# A nanobody against a LuxR-type helix-turn-helix domain

The surface covered by the binder in this study is a patch of helices and loops on an HTH luxR-type domain-containing protein from Alphaproteobacteria. Like most protein surfaces, it mixes nonpolar side chains with polar groups. The binder is a 121-residue nanobody. All structures and outcomes described here are computed predictions, and none comes from an assay.

Target sequence: MDIHANGVRRHVDSTDRDSVNAAHLTPAQVRVMHGVRSGMLNRQIAEDLGIAEATVKAHMTALMRKLNVRNRTQVAIMAQSLAELQ

Starting nanobody: AVQLQASGGGFVQPGGSLRLSCAASGFTFSLYIAGWFRQAPGKEREFVSSINVVTGTTNYADSVKGRFTISRDNSKNTVYLQMNSLRAEDTATYYCAKKALSPEGVKPEYWGQGTQVTVSS

Computed backbone of the complex, before any changes:
Amino acid sequence: MDIHANGVRRHVDSTDRDSVNAAHLTPAQVRVMHGVRSGMLNRQIAEDLGIAEATVKAHMTALMRKLNVRNRTQVAIMAQSLAELQ
Amino acid sequence: AVQLQASGGGFVQPGGSLRLSCAASGFTFSLYIAGWFRQAPGKEREFVSSINVVTGTTNYADSVKGRFTISRDNSKNTVYLQMNSLRAEDTATYYCAKKALSPEGVKPEYWGQGTQVTVSS
């Protein structure tokens, strides 16, 4: 299932097609999320991952959509809440 | 096993209101995203609304903004869709879904059986 955070509807696969695991965070998105939790700037995350800062921004955008949140602060809240489950 | 159950549908006149509920059994996750979707006969299923139960962030399809409100109760596991000012084009089978969140990322999503909403004079 593809739950859209901002109400802009991408085509959601039919229920008969199992609309789906497309919303899984990628390993890169998980690493960006952990960097945000640690208080790292996008530049610092980019350095740690060996990627461009623009790429980190793209991951942040996708991460916010997948987590159904609107900003970096909410990503940090989500990251902290998820870490506390452990 | 996880089972979601959508309920609260029915027959209503245009301008009327209905409140849908999505109850869950076997769903033990406290951190999740819940959503409502609908499908009219001969049409593709479309997004209606979603809520992130951790942050309270909500989203709505443009066609329902200002008329529908997604919410949850304080005891968790039950998500509601308040539908006001209903129109004939809101006629559809409504489905709820939950997507559990985990420290390693987003978990698979779970779907409920649908509930029929019919808006007709």

Residues are numbered sequentially along each chain, without an antibody numbering scheme. Each design mutates the parent sequence, meaning the best nanobody so far, and its mutations are carried forward only where stated.

## The three CDR loops

The starting nanobody cannot be placed reliably on the target, so its residues have no assignable contacts. The first design changes all three binding loops, with I33A in CDR1, V54I in CDR2 and A100G in CDR3. Together they weaken predicted binding. The placement stays uncertain and offers no explanation.

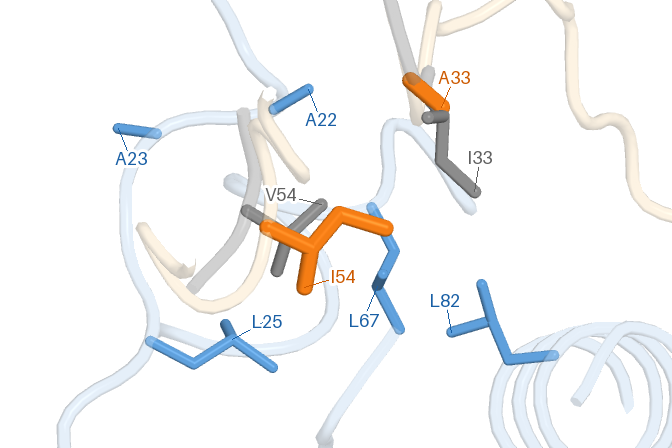
V54I and I33A near target L25, L67 and L82, with the old binder overlaid on the new pose, old side chains gray, new ones orange and target residues blue. These views use one predicted model apiece and draw its polar contacts as dashes; the text goes by what most predictions agree on, which may be fewer bonds.

If N52R in CDR2 and S102G in CDR3 are introduced, the target is expected to find the nanobody a looser partner. No defined complex emerges to show why.

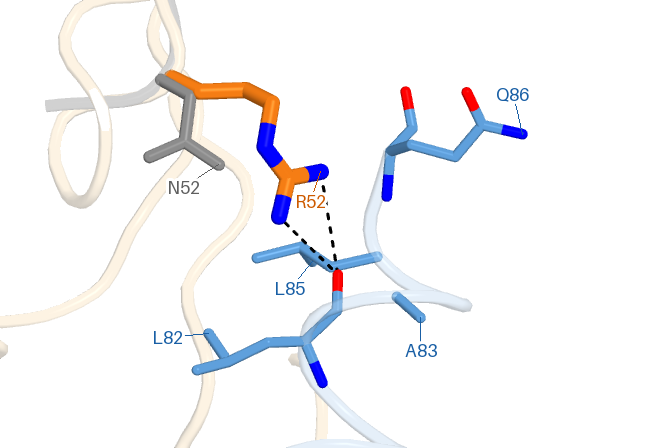
Overlay of N52R near target L82, L85 and Q86.

K99M, S102L and P103I make CDR3 more hydrophobic and register as a predicted regression from the parent sequence. This extra nonpolar surface does not settle the binder on a site.

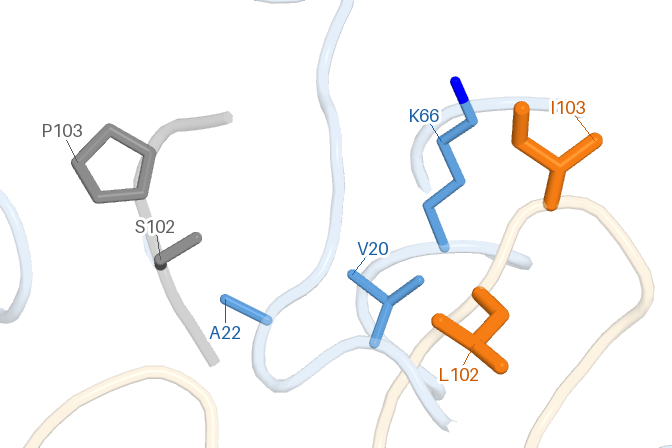
Overlay of P103I and S102L near target V20, A22 and K66.

The variant pairing N52R with P103A is predicted to lose affinity. Both designs containing R52 fall short, but neither isolates it or yields dependable contacts.

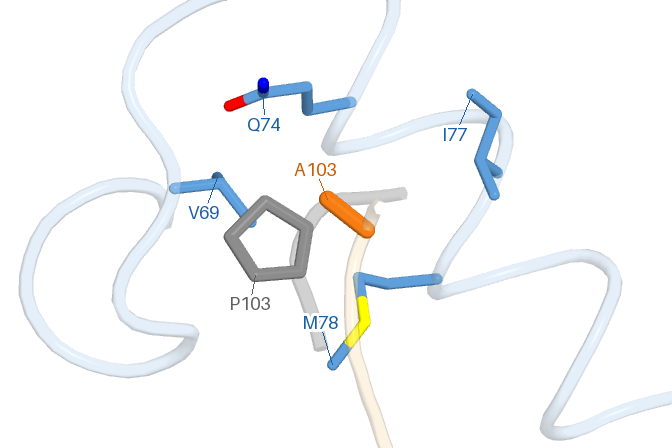
Overlay of P103A near target V69, I77 and M78.

S30M alone, a longer and less polar side chain in CDR1, weakens computed binding. The binding mode again remains unresolved.

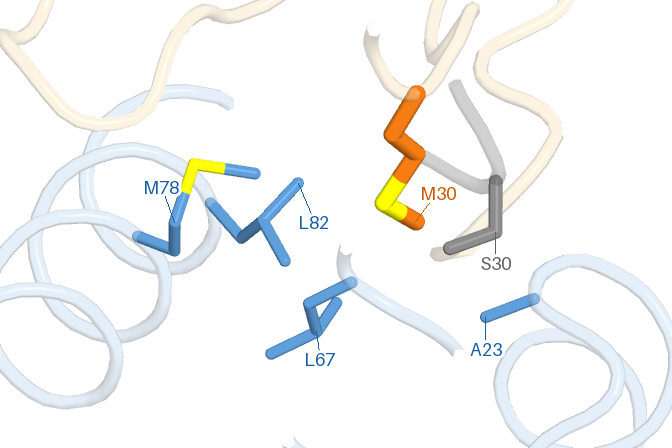
Overlay of S30M near target L67, M78 and L82.

## CDR2 and its neighbours

With N59Y in CDR2 and P103A in CDR3, the target is expected to find a tighter partner, and this design becomes the parent sequence. A defined complex appears. Binder Y59 lies against target N68 and R70 and hydrogen-bonds to the backbone of target V69, while binder A103 touches target Q86. Tyrosine plausibly suits this loop by offering both a broad ring and a hydroxyl, although neither mutation is tested alone.

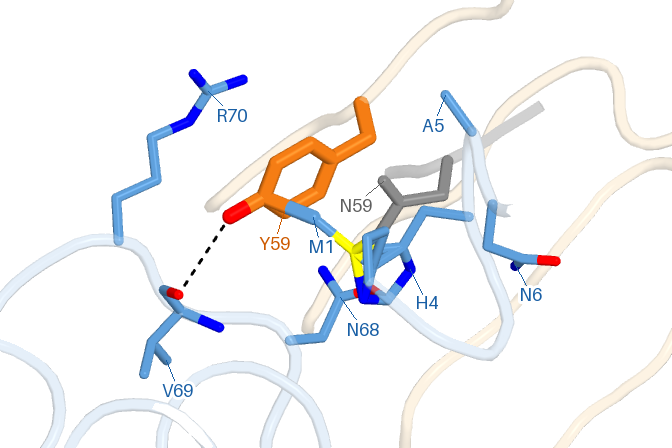
N59Y beside target N68, V69 and R70.

I33Y, V54E and Y59T replace three contact residues. Binder I33 rests on target I3, L67 and N68, V54 on target M78, and Y59 on the target's 68–70 loop. The result is a large predicted regression, with no reliable placement. Crowding at 33, a charge beside methionine and the missing ring could each contribute.

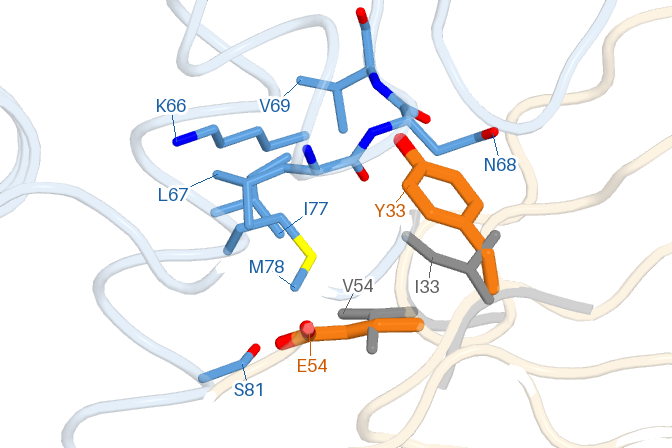
Overlay of I33Y and V54E near target L67, N68 and M78.

The next design combines N52H and P108H. Binder N52 hydrogen-bonds to the backbone of target L67 and touches target N68, whereas P108 has no lasting contact. The variant is predicted to lose much affinity, and its orientation becomes uncertain. A histidine ring may be unable to reproduce the small amide's bonding geometry, though losing proline could also disturb CDR3.

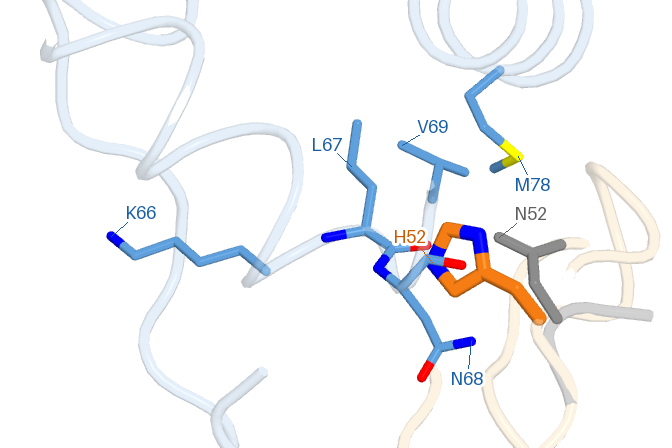
Overlay of N52H near target L67 and N68.

I33M, Y59Q and E104F alter two residues that meet target N68 and one, E104, that grazes target H24. They greatly weaken modelled binding, leaving no well-defined complex. Flexible chains may substitute poorly for the firmer shapes of isoleucine and tyrosine.

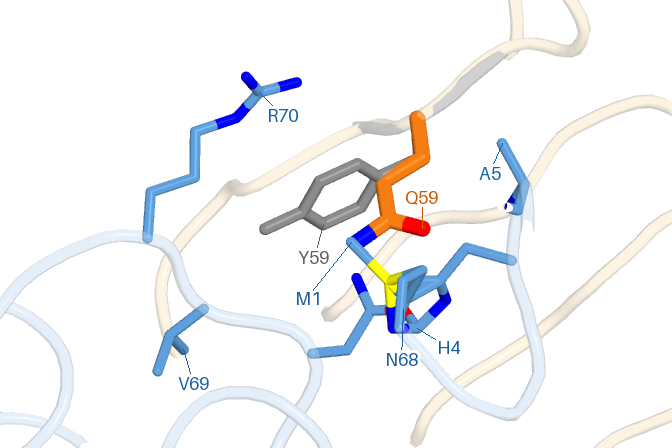
Overlay of Y59Q near target N68, V69 and R70.

Binder S30 makes no persistent contact in this parent sequence. If S30M is introduced here, the target is expected to find a far looser partner. The placement becomes unreliable, which the old contacts do not explain.

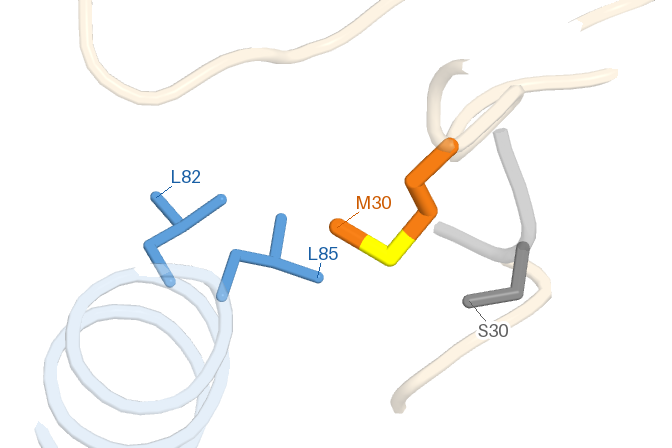
Overlay of S30M near target L82 and L85.

L31H, Y59L and V106I come next. Binder L31 lies on target S81 and L85, Y59 holds the target's 68–70 loop, and V106 brushes target A23, H24 and K66. Predicted binding shows essentially no change, and the parent sequence stays. H31 hydrogen-bonds to target S81 and contacts target L82 and L85, while I106 settles against target A23, L25 and K66. L59, however, keeps only target N68, and binder T55 loses target I77. Gains and losses appear to cancel.

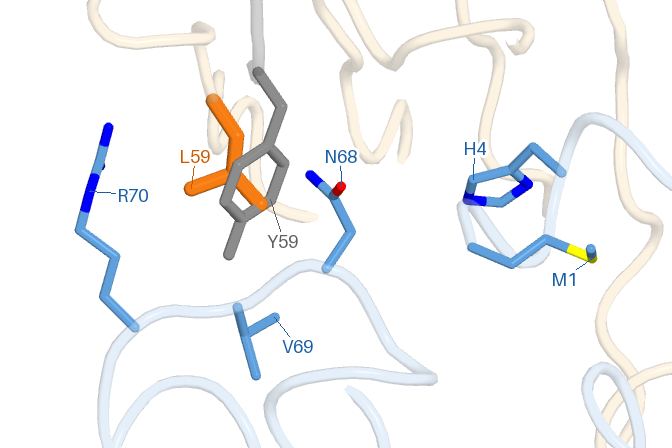
Y59L beside target N68, V69 and R70.

V54M, T55G and V106W affect two regions. Binder V54 and T55 share target M78, T55 also meets target V69 and I77, and V106 makes only glancing contacts. The variant is predicted to lose affinity heavily and has no dependable orientation. Glycine removes a packing side chain, and tryptophan may be too bulky at 106.

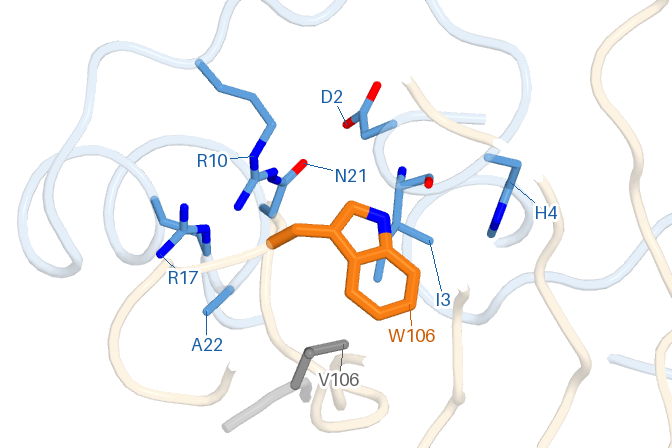
Overlay of V106W near target I3, N21 and A22.

Y59E and A103V replace the ring on the target's 68–70 loop and the alanine touching target Q86. They sharply weaken predicted binding, and no new contacts can be trusted. Although target R70 might attract glutamate, charge seems a poor substitute for the ring's packing.

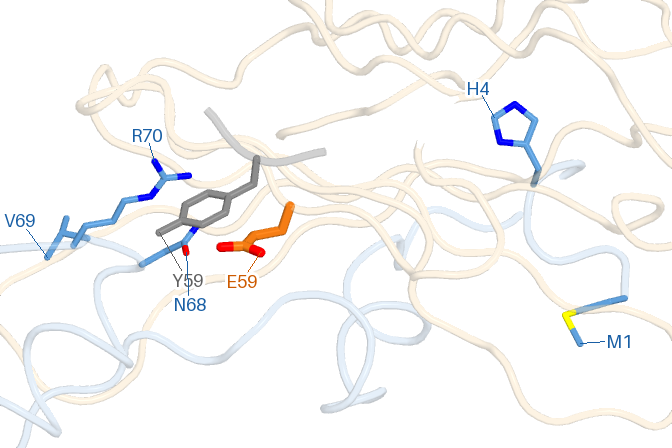
Y59E with target N68, V69 and R70.

## Around CDR3

Binder I51, G105 and V106 only skim the target, at N68, at L25 and around H24, respectively. With I51Y, G105Y and V106F, the target is expected to find a looser partner. The complex is poorly defined, suggesting that light contact need not mean room for aromatic rings.

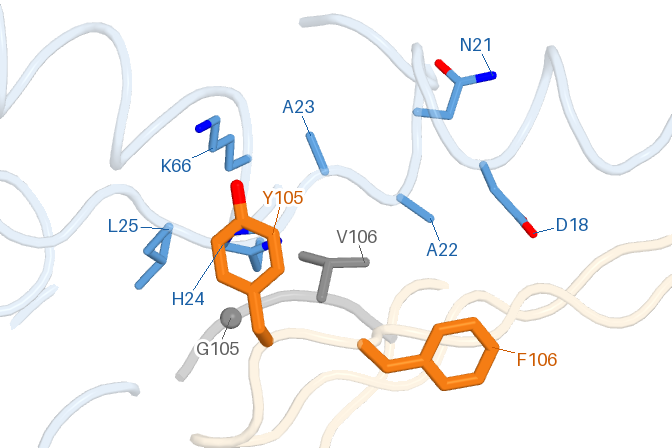
Overlay of V106F and G105Y near target A23, H24 and L25.

Y59N, E104R and E109Q remove the tyrosine on the target's 68–70 loop and two acids, E104 near target H24 and E109 against target I3. The design marks a large predicted regression and cannot be placed reliably. Reversion to asparagine is a plausible cause, but the altered CDR3 charge may also matter.

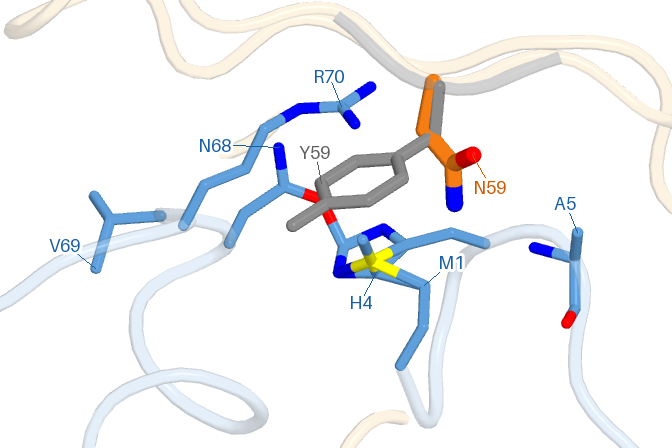
Overlay of Y59N near target N68, V69 and R70.

V106I alone adds one carbon to the valine that brushes target A23, H24 and K66. The variant is predicted to gain affinity and becomes the parent sequence. I106 presses against target A23 and L25, although binder F47 loses target A5 and T55 loses target I77. A modest aliphatic extension apparently closes a gap that phenylalanine or tryptophan may overfill. The result also suggests that L31H and Y59L together offset this benefit earlier.

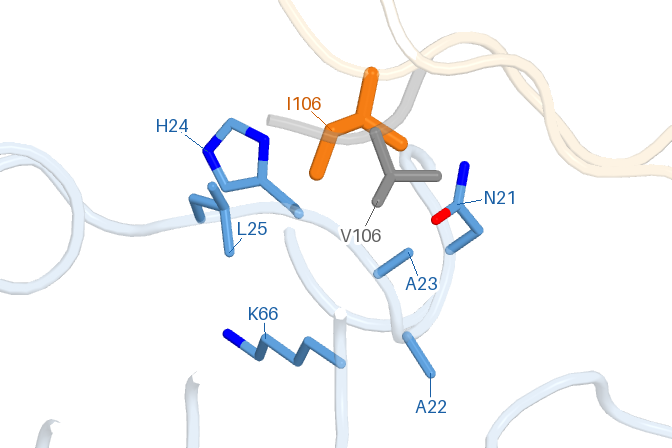
V106I beside target A23, H24 and L25.

K99G and E109R alter the two ends of CDR3, where K99 rests on target A23 and E109 now grazes target D2, I3, G7 and N21. The pair greatly weakens computed binding and leaves the placement unresolved. Glycine may loosen the loop while removing a contact, and the charge reversal could add to the cost.

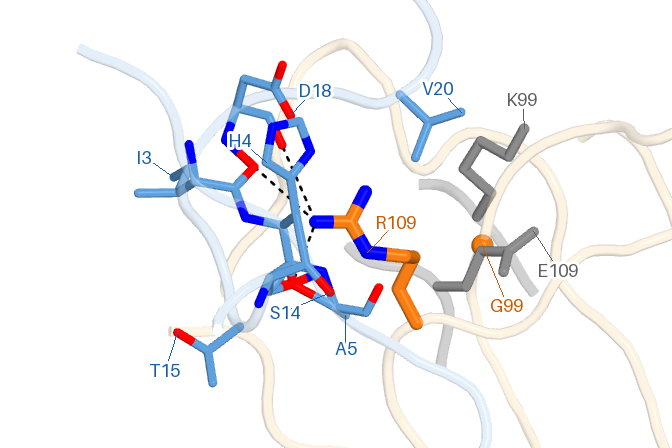
E109R and K99G with target I3, H4 and D18.

## CDR1 and the adjoining loops

Binder S30, K107 and P108 have no consistent target contacts. If S30M, K107V and P108T are introduced together, the target is expected to find a far tighter partner, and all three are carried forward.

The nanobody shifts on the target. M30 takes over the helical patch of target S81, L82 and L85 from binder L31. V107 lies against target A23 and H24 and hydrogen-bonds to the latter through its own backbone, while T108 remains unengaged. Binder Y32 gains target L67 and M78, and K99 gains a hydrogen bond to target H4. Since S30M alone lowers predicted binding in two earlier backgrounds, any benefit from methionine probably depends on the altered CDR3 and the shifted fit.

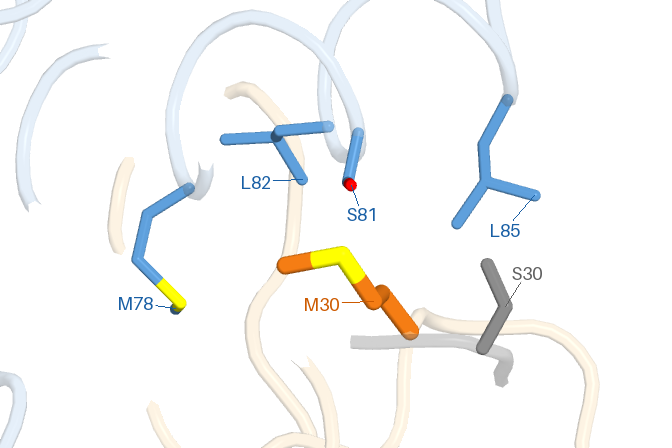
Overlay of S30M near target S81, L82 and L85.

L31I, I33S and S50L follow. Binder L31 now has no steady partner, I33 rests on target I3 and N68, and S50 just reaches target I3, A5 and N68. The design is a predicted improvement on the parent sequence and is kept. S33 hydrogen-bonds to target N68, L50 covers target I3 and N68, and I31 stays unengaged. Binder Y32 and Y59 pick up hydrogen bonds to the target backbone at K66 and V69, respectively, and F47 meets target N6. Leucine seems to assume the packing role of I33, freeing position 33 for a small polar group.

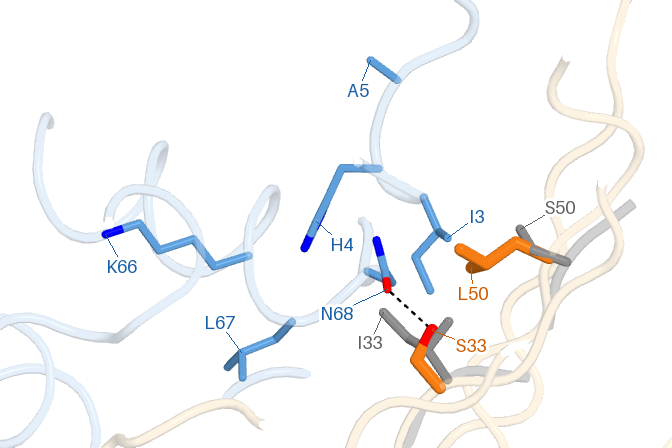
I33S and S50L beside target I3 and N68.

## The whole interface

The best design carries S30M, L31I, I33S, S50L, N59Y, P103A, V106I, K107V and P108T. Its predicted binding is far better than that of the starting nanobody, and its interface is modelled with confidence.

Final nanobody: AVQLQASGGGFVQPGGSLRLSCAASGFTFMIYSAGWFRQAPGKEREFVSLINVVTGTTYYADSVKGRFTISRDNSKNTVYLQMNSLRAEDTATYYCAKKALSAEGIVTEYWGQGTQVTVSS

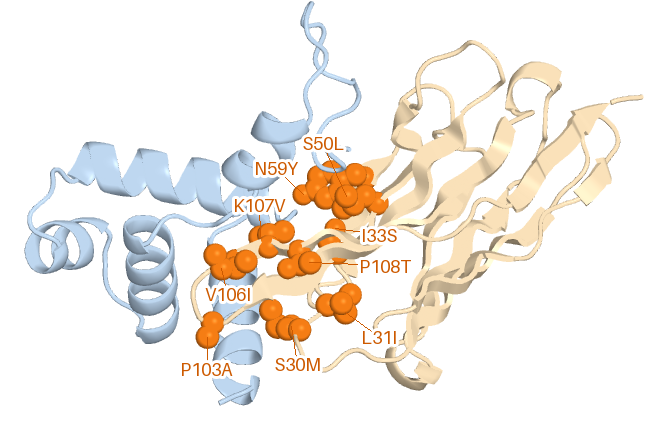
The final complex, with the target pale blue, the binder pale orange and side chains that differ from the start as orange spheres.

The predictions favor a binder that surrounds target residues 66–70 with hydrogen bonds. Binder Y32, N52 and Y59 engage that backbone, while S33 and K99 bond to target N68. This calls for tyrosines at 32 and 59, compact polar groups at 33 and 52, and an accompanying leucine at 50 against target I3 and N68.

Around this center, the models prefer moderately sized, uncharged side chains. Binder V54 and T55 cover target M78, I106 and V107 meet the target around H24, and M30 lies on target L82 and L85, though it is favored only alongside the CDR3 changes. Framework F37, R45 and W111 enclose target M1.

The predictions disfavor designs with smaller polar or charged residues at 59, larger residues at 33 or 52, aromatics at 106, or glycine at 55 or 99. These cautions come from combined mutations, so they are less certain for any single position.